The binder, a nanobody, covered a surface made largely of loops, with neighbouring strand and helix residues, on a replication initiator A N-terminal domain-containing protein from Eubacteriales. All structures and outcomes described here were computed, and no affinity was measured.

Target sequence: MAFNYFYGKQADLYGFVRVPKLLMTEKMFDPISIDAKLLYGLLIDRMSMAKKNDWIDEENRVYVLYPIAEIQEDMGVSKKKAIACLADLEKFGLVEKKVRGLGLPNLLYIKNVTSAFN

Starting nanobody sequence: EVQLVESGGGVVQPGGSLRLSCAASGFTFSSYHMSWVRQAPGKGPEWVSSIGSSGRFKLYADSVKGRFTISRDNSKNTLYLQMNSLRPEDTALYYCAREIISYLEFRLDYSSQGTLVTVSS

Folding the sequences together gives this model.
């Protein structure tokens, strides 16, 4: 398998998973694993779908639906690892999970990382 | 007053199809996500499918994925469930429900009646 060089402005055509630089640079976020930081970036990307999918609650807060199976597929990790990454973000306070019951997918509220610098 | 009235249930053989309808009134239908929930005899309620308020976003329980299709017509205030390749384990009372999603609360507002689907030889 061989890979080509970039030519011209080809890098401008890439899609990216955008992990906030603050998560990578600020010491307060060191307890969060690299895998969980990647998951946070994927959650931010999924929020771009929220307006289209009407993922806004009665109080105008944005949530996402992101089943564990899809997290596993997108990250290429085991079920246990996907759950652990999400739990890390929850424990740190960057994600709040709301269980709905009846087998419905959980709601995930993503918290703004910049709010740590009030 | 919020009202949800289901119809379209009946008796069908395995492999058959039914289309359920749910007529909504008493609220702005196009502003709410909607769900189908079913309850088999002697079992608790089970979520079947959800559809976003605009109709673009749809979710299915694993047990029905590929066989059931949820849809809505916001101009007619009506929710639908097309059920294909029906199996005996799909036998249940089917309810449509309005989803209420707030920061501190999620609930489903149901009708009291539902529509019965029986799949048997």
């Amino acid at each position: 398998m061989a890979f080509n060089y970039f030519y011209g402005k080809q890098a401008d055509l890439y899609g990216f998973v955008r992990v906030p630089k603050l998560l990578m640079t600020e010491k307060m976020f060191d307890p969060i694993s690299i895998d969980a930081k990647l998951l946070y970036g994927l959650l931010i990307d999924r929020m771009s779908m929220a307006k289209k999918n009407d993922w806004i609650d009665e109080e105008n807060r944005v949530y996402v639906l992101y089943p564990i199976a899809e997290i596993q597929e997108d990250m290429g990790v085991s079920k246990k690892k996907a759950i652990a990454c999400l739990a890390d973000l929850e424990k740190f306070g960057l994600v709040e999970k709301k269980v709905r019951g009846l087998g419905l997918p959980n709601l995930l509220y993503i918290k703004n990382v910049t709010s740590a610098f009030n | 007053e919020v009202q949800l009235v289901e119809s379209g249930g009946g008796v069908v053989q395995p492999g058959g199809s039914l289309r359920l309808s749910c007529a909504a009134s008493g609220f702005t239908f196009s502003s709410y996500h909607m769900s189908w929930v079913r309850q088999a005899p002697g079992k608790g309620p089970e979520w079947v499918s959800s559809i976003g308020s605009s109709g673009r976003f749809k979710l299915y329980a694993d047990s029905v994925k590929g066989r059931f299709t949820i849809s809505r017509d916001n101009s007619k205030n009506t929710l639908y469930l097309q059920m294909n390749s029906l199996r005996p384990e799909d036998t249940a009372l089917y309810y449509c429900a309005r989803e209420i999603i707030s920061y501190l609360e999620f609930r489903l507002d149901y009708s009291s009646q539902g529509t019965l689907v029986t799949v048997s030889s």

Numbering is sequential along each chain rather than by an antibody scheme, and residues belong to the binder unless marked as the target's. In the starting model, H33 and S53 hydrogen-bonded to target D54, W47 lay along target residues 102 to 105, and Y103 rested against target R61, E96 and Y109. Each mutant was built on and compared with the reference, the best design up to that point.

According to the prediction, H33K/S102M made the binder no better or worse at holding the target. K33 formed a salt bridge with target D54 but lacked the histidine's hydrogen bond to target Y63, while M102 touched target E58 as the serine had. Gains and losses may have cancelled, and the starting design remained the reference.

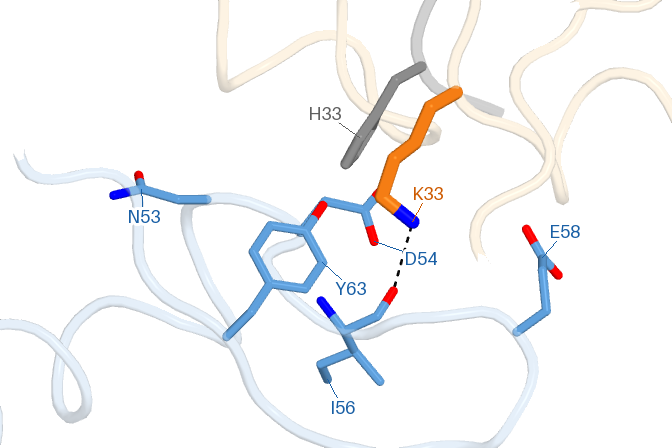
H33K is shown near target D54, I56 and Y63, with the old side chain gray, the new one orange and target residues blue. Throughout, dashed lines are the polar contacts of just the one model drawn; the text follows the consensus of the predictions, so the two can differ.

The E99D/L104H change seemed to help predicted binding. H104 lay against target E59, where the leucine had made no steady contact, whereas the shorter D99 lost the salt bridge to target R100. A polar ring beside an acidic loop may have outweighed that loss, although neither substitution was tested alone. Both were carried forward.

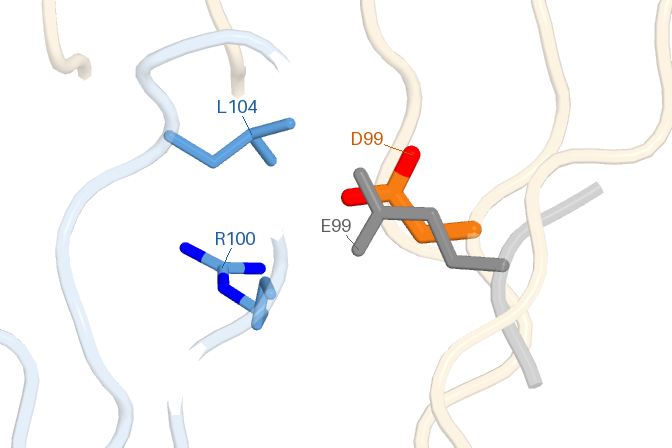
E99D is shown with target R100 and L104.

The Y32W/R56K mutant fell far below the reference in predicted binding. Y32 had only grazed target E58, and R56 had rested on target K52. The mutant could not be placed reliably on the target, so its contacts offered no explanation.

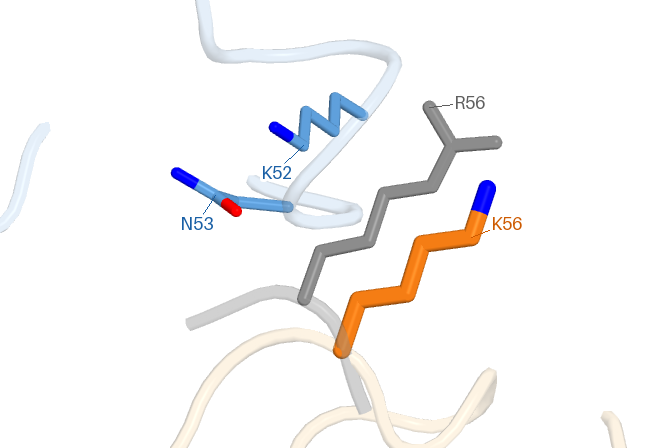
R56K is shown with target K52 and N53.

The prediction indicated that S53R/F57W/F106P improved the binder's hold. R53 replaced a hydrogen bond to target D54 with a salt bridge. W57 kept the phenylalanine's contacts with target N53, W55 and L65 and added a hydrogen bond to the target N53 backbone, which an indole can donate and a phenyl ring cannot. P106 touched target K98 and R100, where F106 had touched target R100 and L104. Elsewhere, L108 met target L104 and D99 paired with target R100. The credit could not be divided, and the triple mutant became the reference.

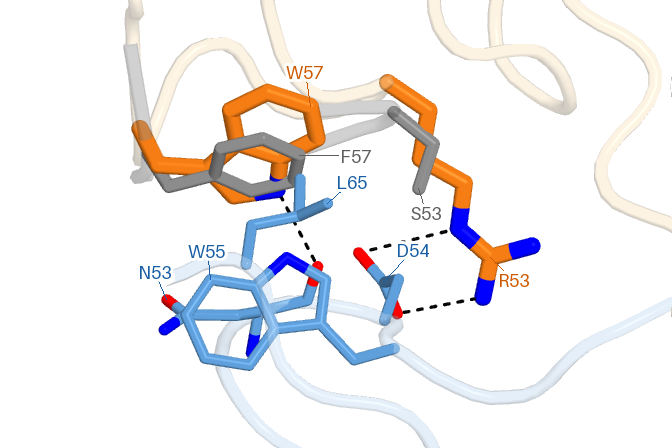
F57W and S53R are shown with target N53, D54, W55 and L65.

The W57E/L59Q/Y103D change appeared to hurt modelled binding severely. E57 retained contact only with target N53, and Q59 scarcely reached the surface of target L65, P67 and P105 that the leucine had covered. D103 lost the tyrosine's contacts with target R61, E96 and Y109. Replacing aromatic and aliphatic side chains with polar ones probably removed too much packing.

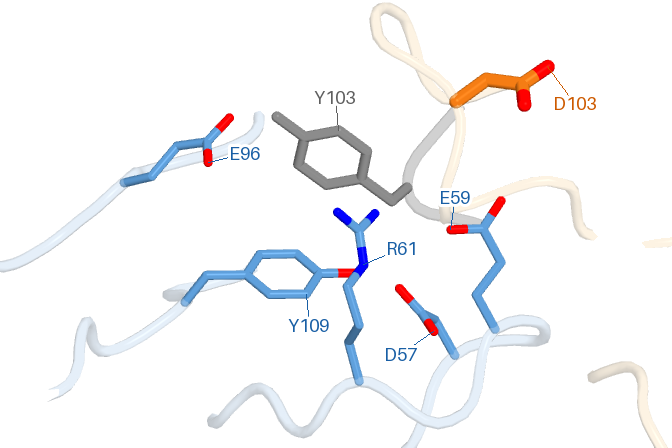
Y103D is shown with target E59, R61, E96 and Y109.

In computed binding, H33Y/R56Y underperformed the reference by a wide margin. Y33 kept hydrogen bonds to target D54 and Y63 and added others to target N53 and W55, while Y56 stayed on target K52. However, W57 lost its bond to the target N53 backbone, and packing was lost between W47 and target L102 and between L59 and target L65. The new rings may have been accommodated at the expense of the surrounding fit.

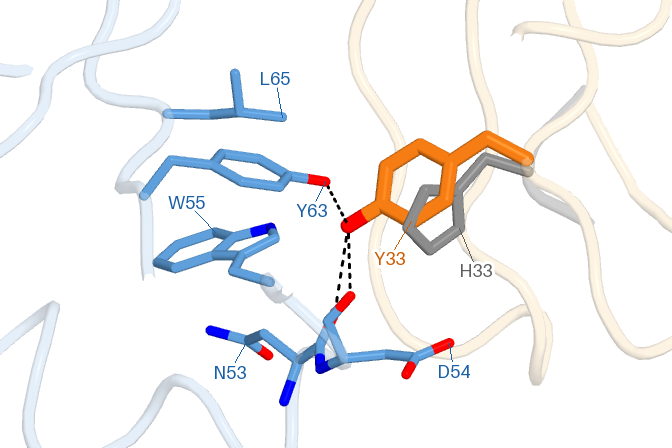
H33Y is shown with target N53, D54, W55 and Y63.

R53K/R56D was predicted to weaken the binder's hold. K53 touched target D54 without the arginine's salt bridge, and the short D56 lost the hydrogen bond to the target K52 backbone. The main-chain bond between I101 and target E58 also disappeared. Placing an acid near target K52 thus produced no salt bridge, perhaps for lack of reach.

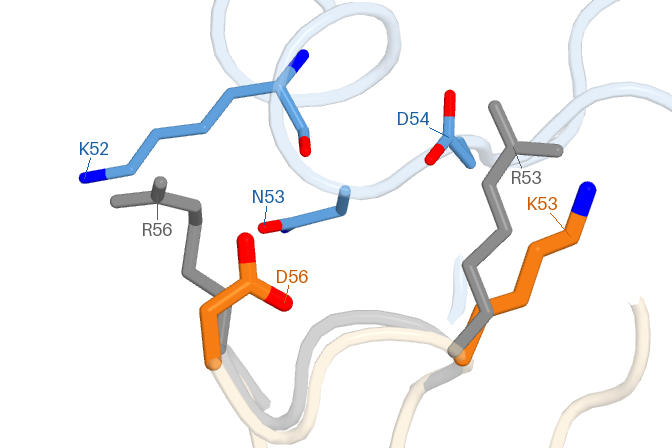
R56D and R53K are shown with target K52, N53 and D54.

The R53S/D99E change, which restored the starting residues at both positions, seemed to help in the prediction. S53 hydrogen-bonded to target D54 in place of the salt bridge, and E99 paired with target R100 as D99 had. The like charges of R56 and target K52 were no longer close, which may have contributed, as may the longer reach of glutamate. This mutant became the reference.

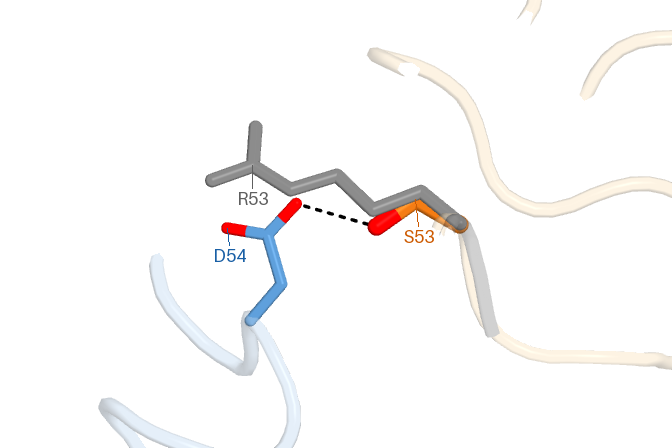
R53S is shown with target D54.

Predicted binding of I100R/P106Q/L108D fell short of the reference. Binder R100 gained a salt bridge with target E58, which the isoleucine had only brushed. However, Q106 and D108 made just marginal contact where P106 had rested on target R100 and L108 on target L104. The added charge pairing apparently did not compensate for the lost nonpolar contact.

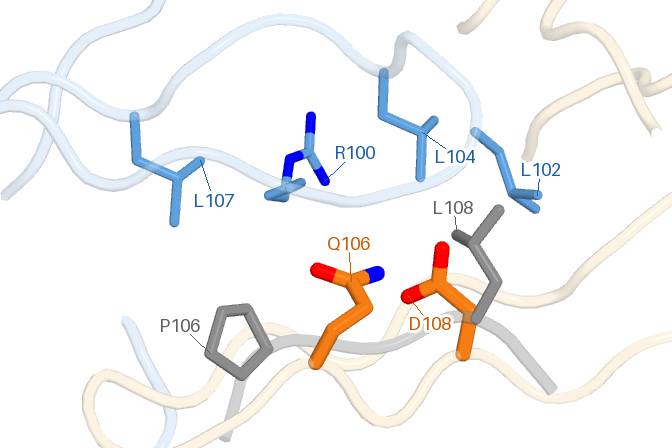
P106Q and L108D are shown with target R100, L102, L104 and L107.

According to the prediction, R56S/I101G made the binder far worse at holding the target. R56 had bonded to the target K52 backbone, and I101 had sat against target D57, Y63 and L107. No dependable arrangement of the complex emerged. Glycine would remove that packing and could loosen the loop, but its effect was not separated from that of R56S.

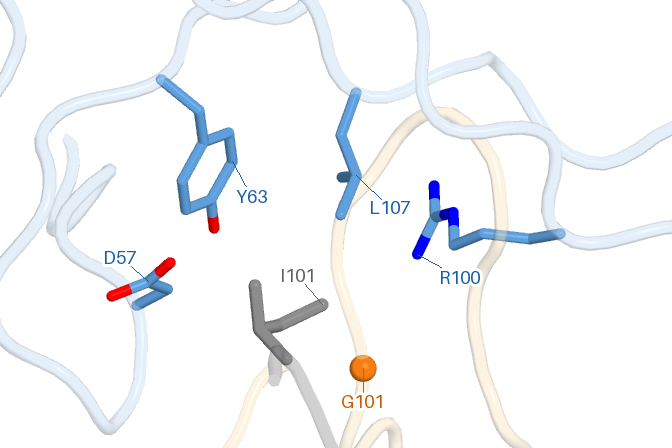
I101G, laid onto the earlier design's pose, is shown with target D57, Y63, R100 and L107.

The S53K/I101K change seemed to hurt computed binding. Both lysines formed salt bridges with target D54, but K101 gave up the isoleucine's packing and its main-chain bond to target E58. H33 also lost its hydrogen bond to target Y63. This suggested that nonpolar bulk at position 101 was worth more than additional charge.

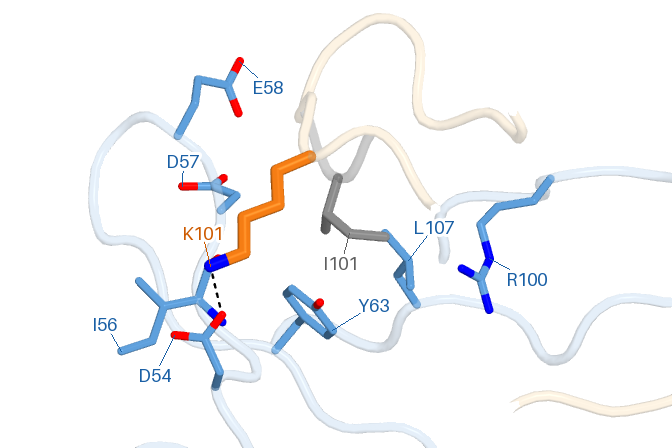
I101K is shown with target D54, I56, E58, Y63 and L107.

The W57L/Y103N/Y110G mutant greatly underperformed the reference in predicted binding and had no reliable placement on the target. Y110 had made no steady contact, whereas W57 and Y103 had each combined packing with hydrogen bonding. Loss of the rings at 57 and 103 was therefore the likelier cause.

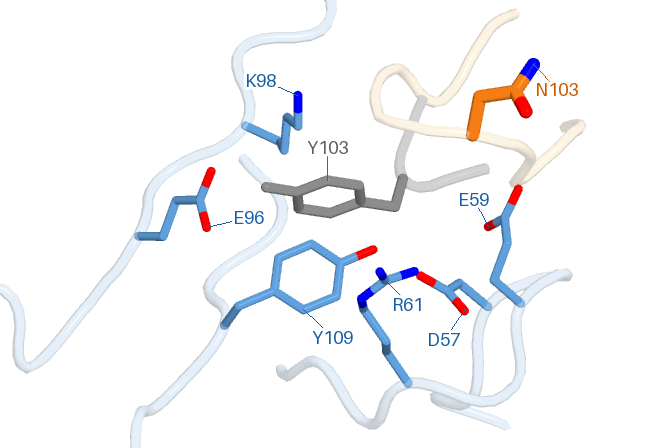
Y103N, laid onto the earlier design's pose, is shown with target R61, E96, K98 and Y109.

In the model, S53H/Y103W left the binder with a poorer hold. H53 preserved a hydrogen bond to target D54. W103 kept the main-chain bonds and most of the tyrosine's packing, but lost the hydrogen bond to target E96 and the packing against target K98. The tyrosine hydroxyl may therefore have mattered in addition to the ring.

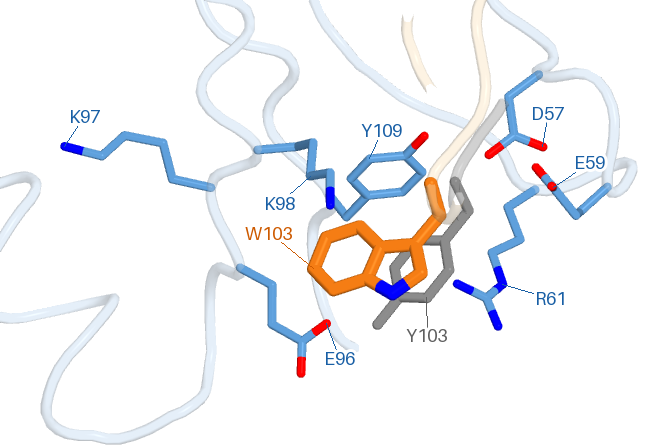
Y103W is shown with target R61, E96, K98 and Y109.

The H33R/S53K change appeared to impair predicted binding. R33 lay against target L65 and gave up the histidine's hydrogen bonds to target D54 and Y63, while K53 contacted target D54 without a salt bridge. W57 lost its contact with target L65 and its bond to target N53, possibly because the arginine crowded it.

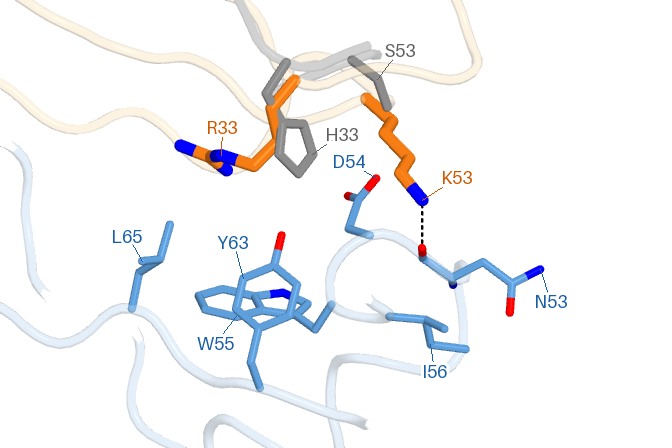
H33R and S53K are shown with target N53, D54, Y63 and L65.

Modelled binding of H33K/H104E trailed that of the reference. K33 again gained a salt bridge with target D54 and lost the bond to target Y63. E104 left target E59 and only skimmed target K98. Because H33K had been tolerated in an earlier combination, repulsion between E104 and the acidic target loop was a plausible, though unproven, cause.

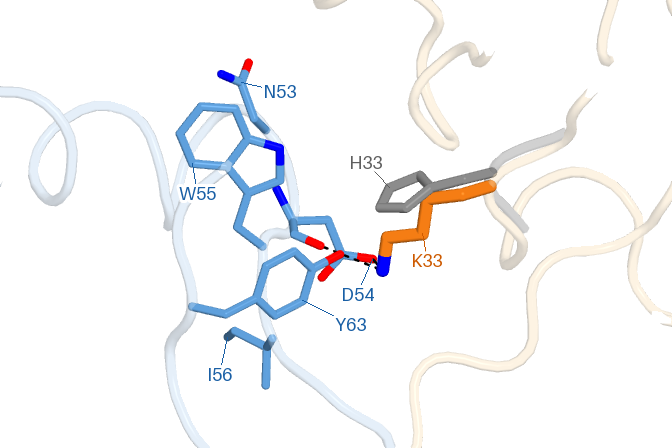
H33K is shown with target N53, D54, W55 and Y63.

S53Y/Y103R was predicted to make the binder's hold far weaker. Y53 still hydrogen-bonded to target D54. R103 kept much of the tyrosine's packing and formed a salt bridge with target E96, but brought its positive charge close to target R61, and H104 lost contact with target E59. Repulsion may have contributed, although the contacts did not fully explain the size of the drop.

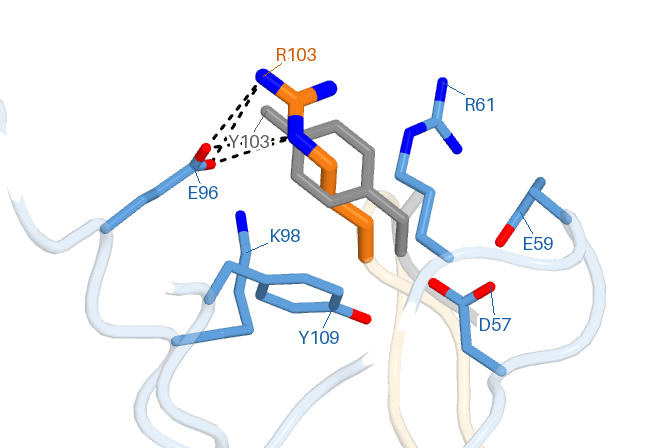
Y103R is shown with target E59, R61, E96 and Y109.

The L59N/I100Y/Y103W change seemed to hurt predicted binding greatly. N59 all but withdrew from the leucine's site on target L65, P67 and P105, and W103 lost the hydrogen bond to target E96 and the contact with target R61. Y100 settled more closely on target E58 than the isoleucine had. The drop exceeded that of S53H/Y103W, consistent with an added cost of uncovering the nonpolar patch, though I100Y could also have played a part.

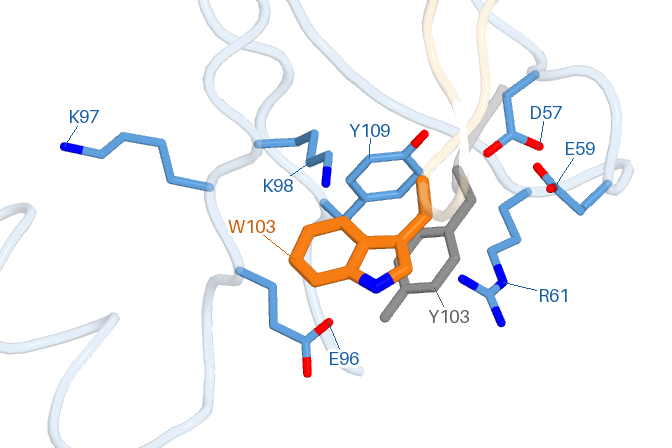
Y103W is shown with target E59, R61, E96, K98 and Y109.

The best design overall was the reference established by R53S/D99E. It differed from the start by F57W/L104H/F106P, had a confidently modelled interface and ranked far higher in predicted binding.

Final sequence: EVQLVESGGGVVQPGGSLRLSCAASGFTFSSYHMSWVRQAPGKGPEWVSSIGSSGRWKLYADSVKGRFTISRDNSKNTLYLQMNSLRPEDTALYYCAREIISYHEPRLDYSSQGTLVTVSS

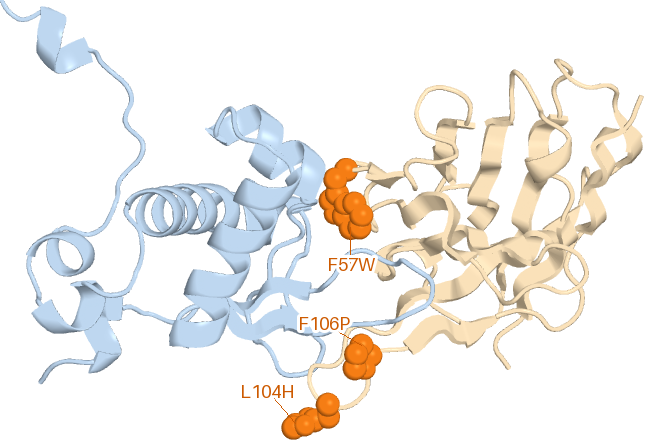
The final complex is shown with the target pale blue, the binder pale orange and the side chains that differ from the start as orange spheres.

Because every mutant combined substitutions, preferences at single positions remained inferences. The predictions favored rings that both pack and hydrogen-bond: H33 at target D54 and Y63, W57 at target N53, W55 and L65, and Y103 at target R61, E96, K98 and Y109. They also favored nonpolar side chains at L59, I101, P106 and L108, alongside the unvaried P45 and W47 on the loop bearing target L102. The preferred polar contacts came from a small S53 at target D54, a long R56 reaching the target K52 backbone, E99 paired with target R100, and H104 beside target E59. Designs ranked lower when they put small or charged residues at the packing positions, replaced R56 or Y103, or gained salt bridges with target D54 or E58 at the cost of existing packing.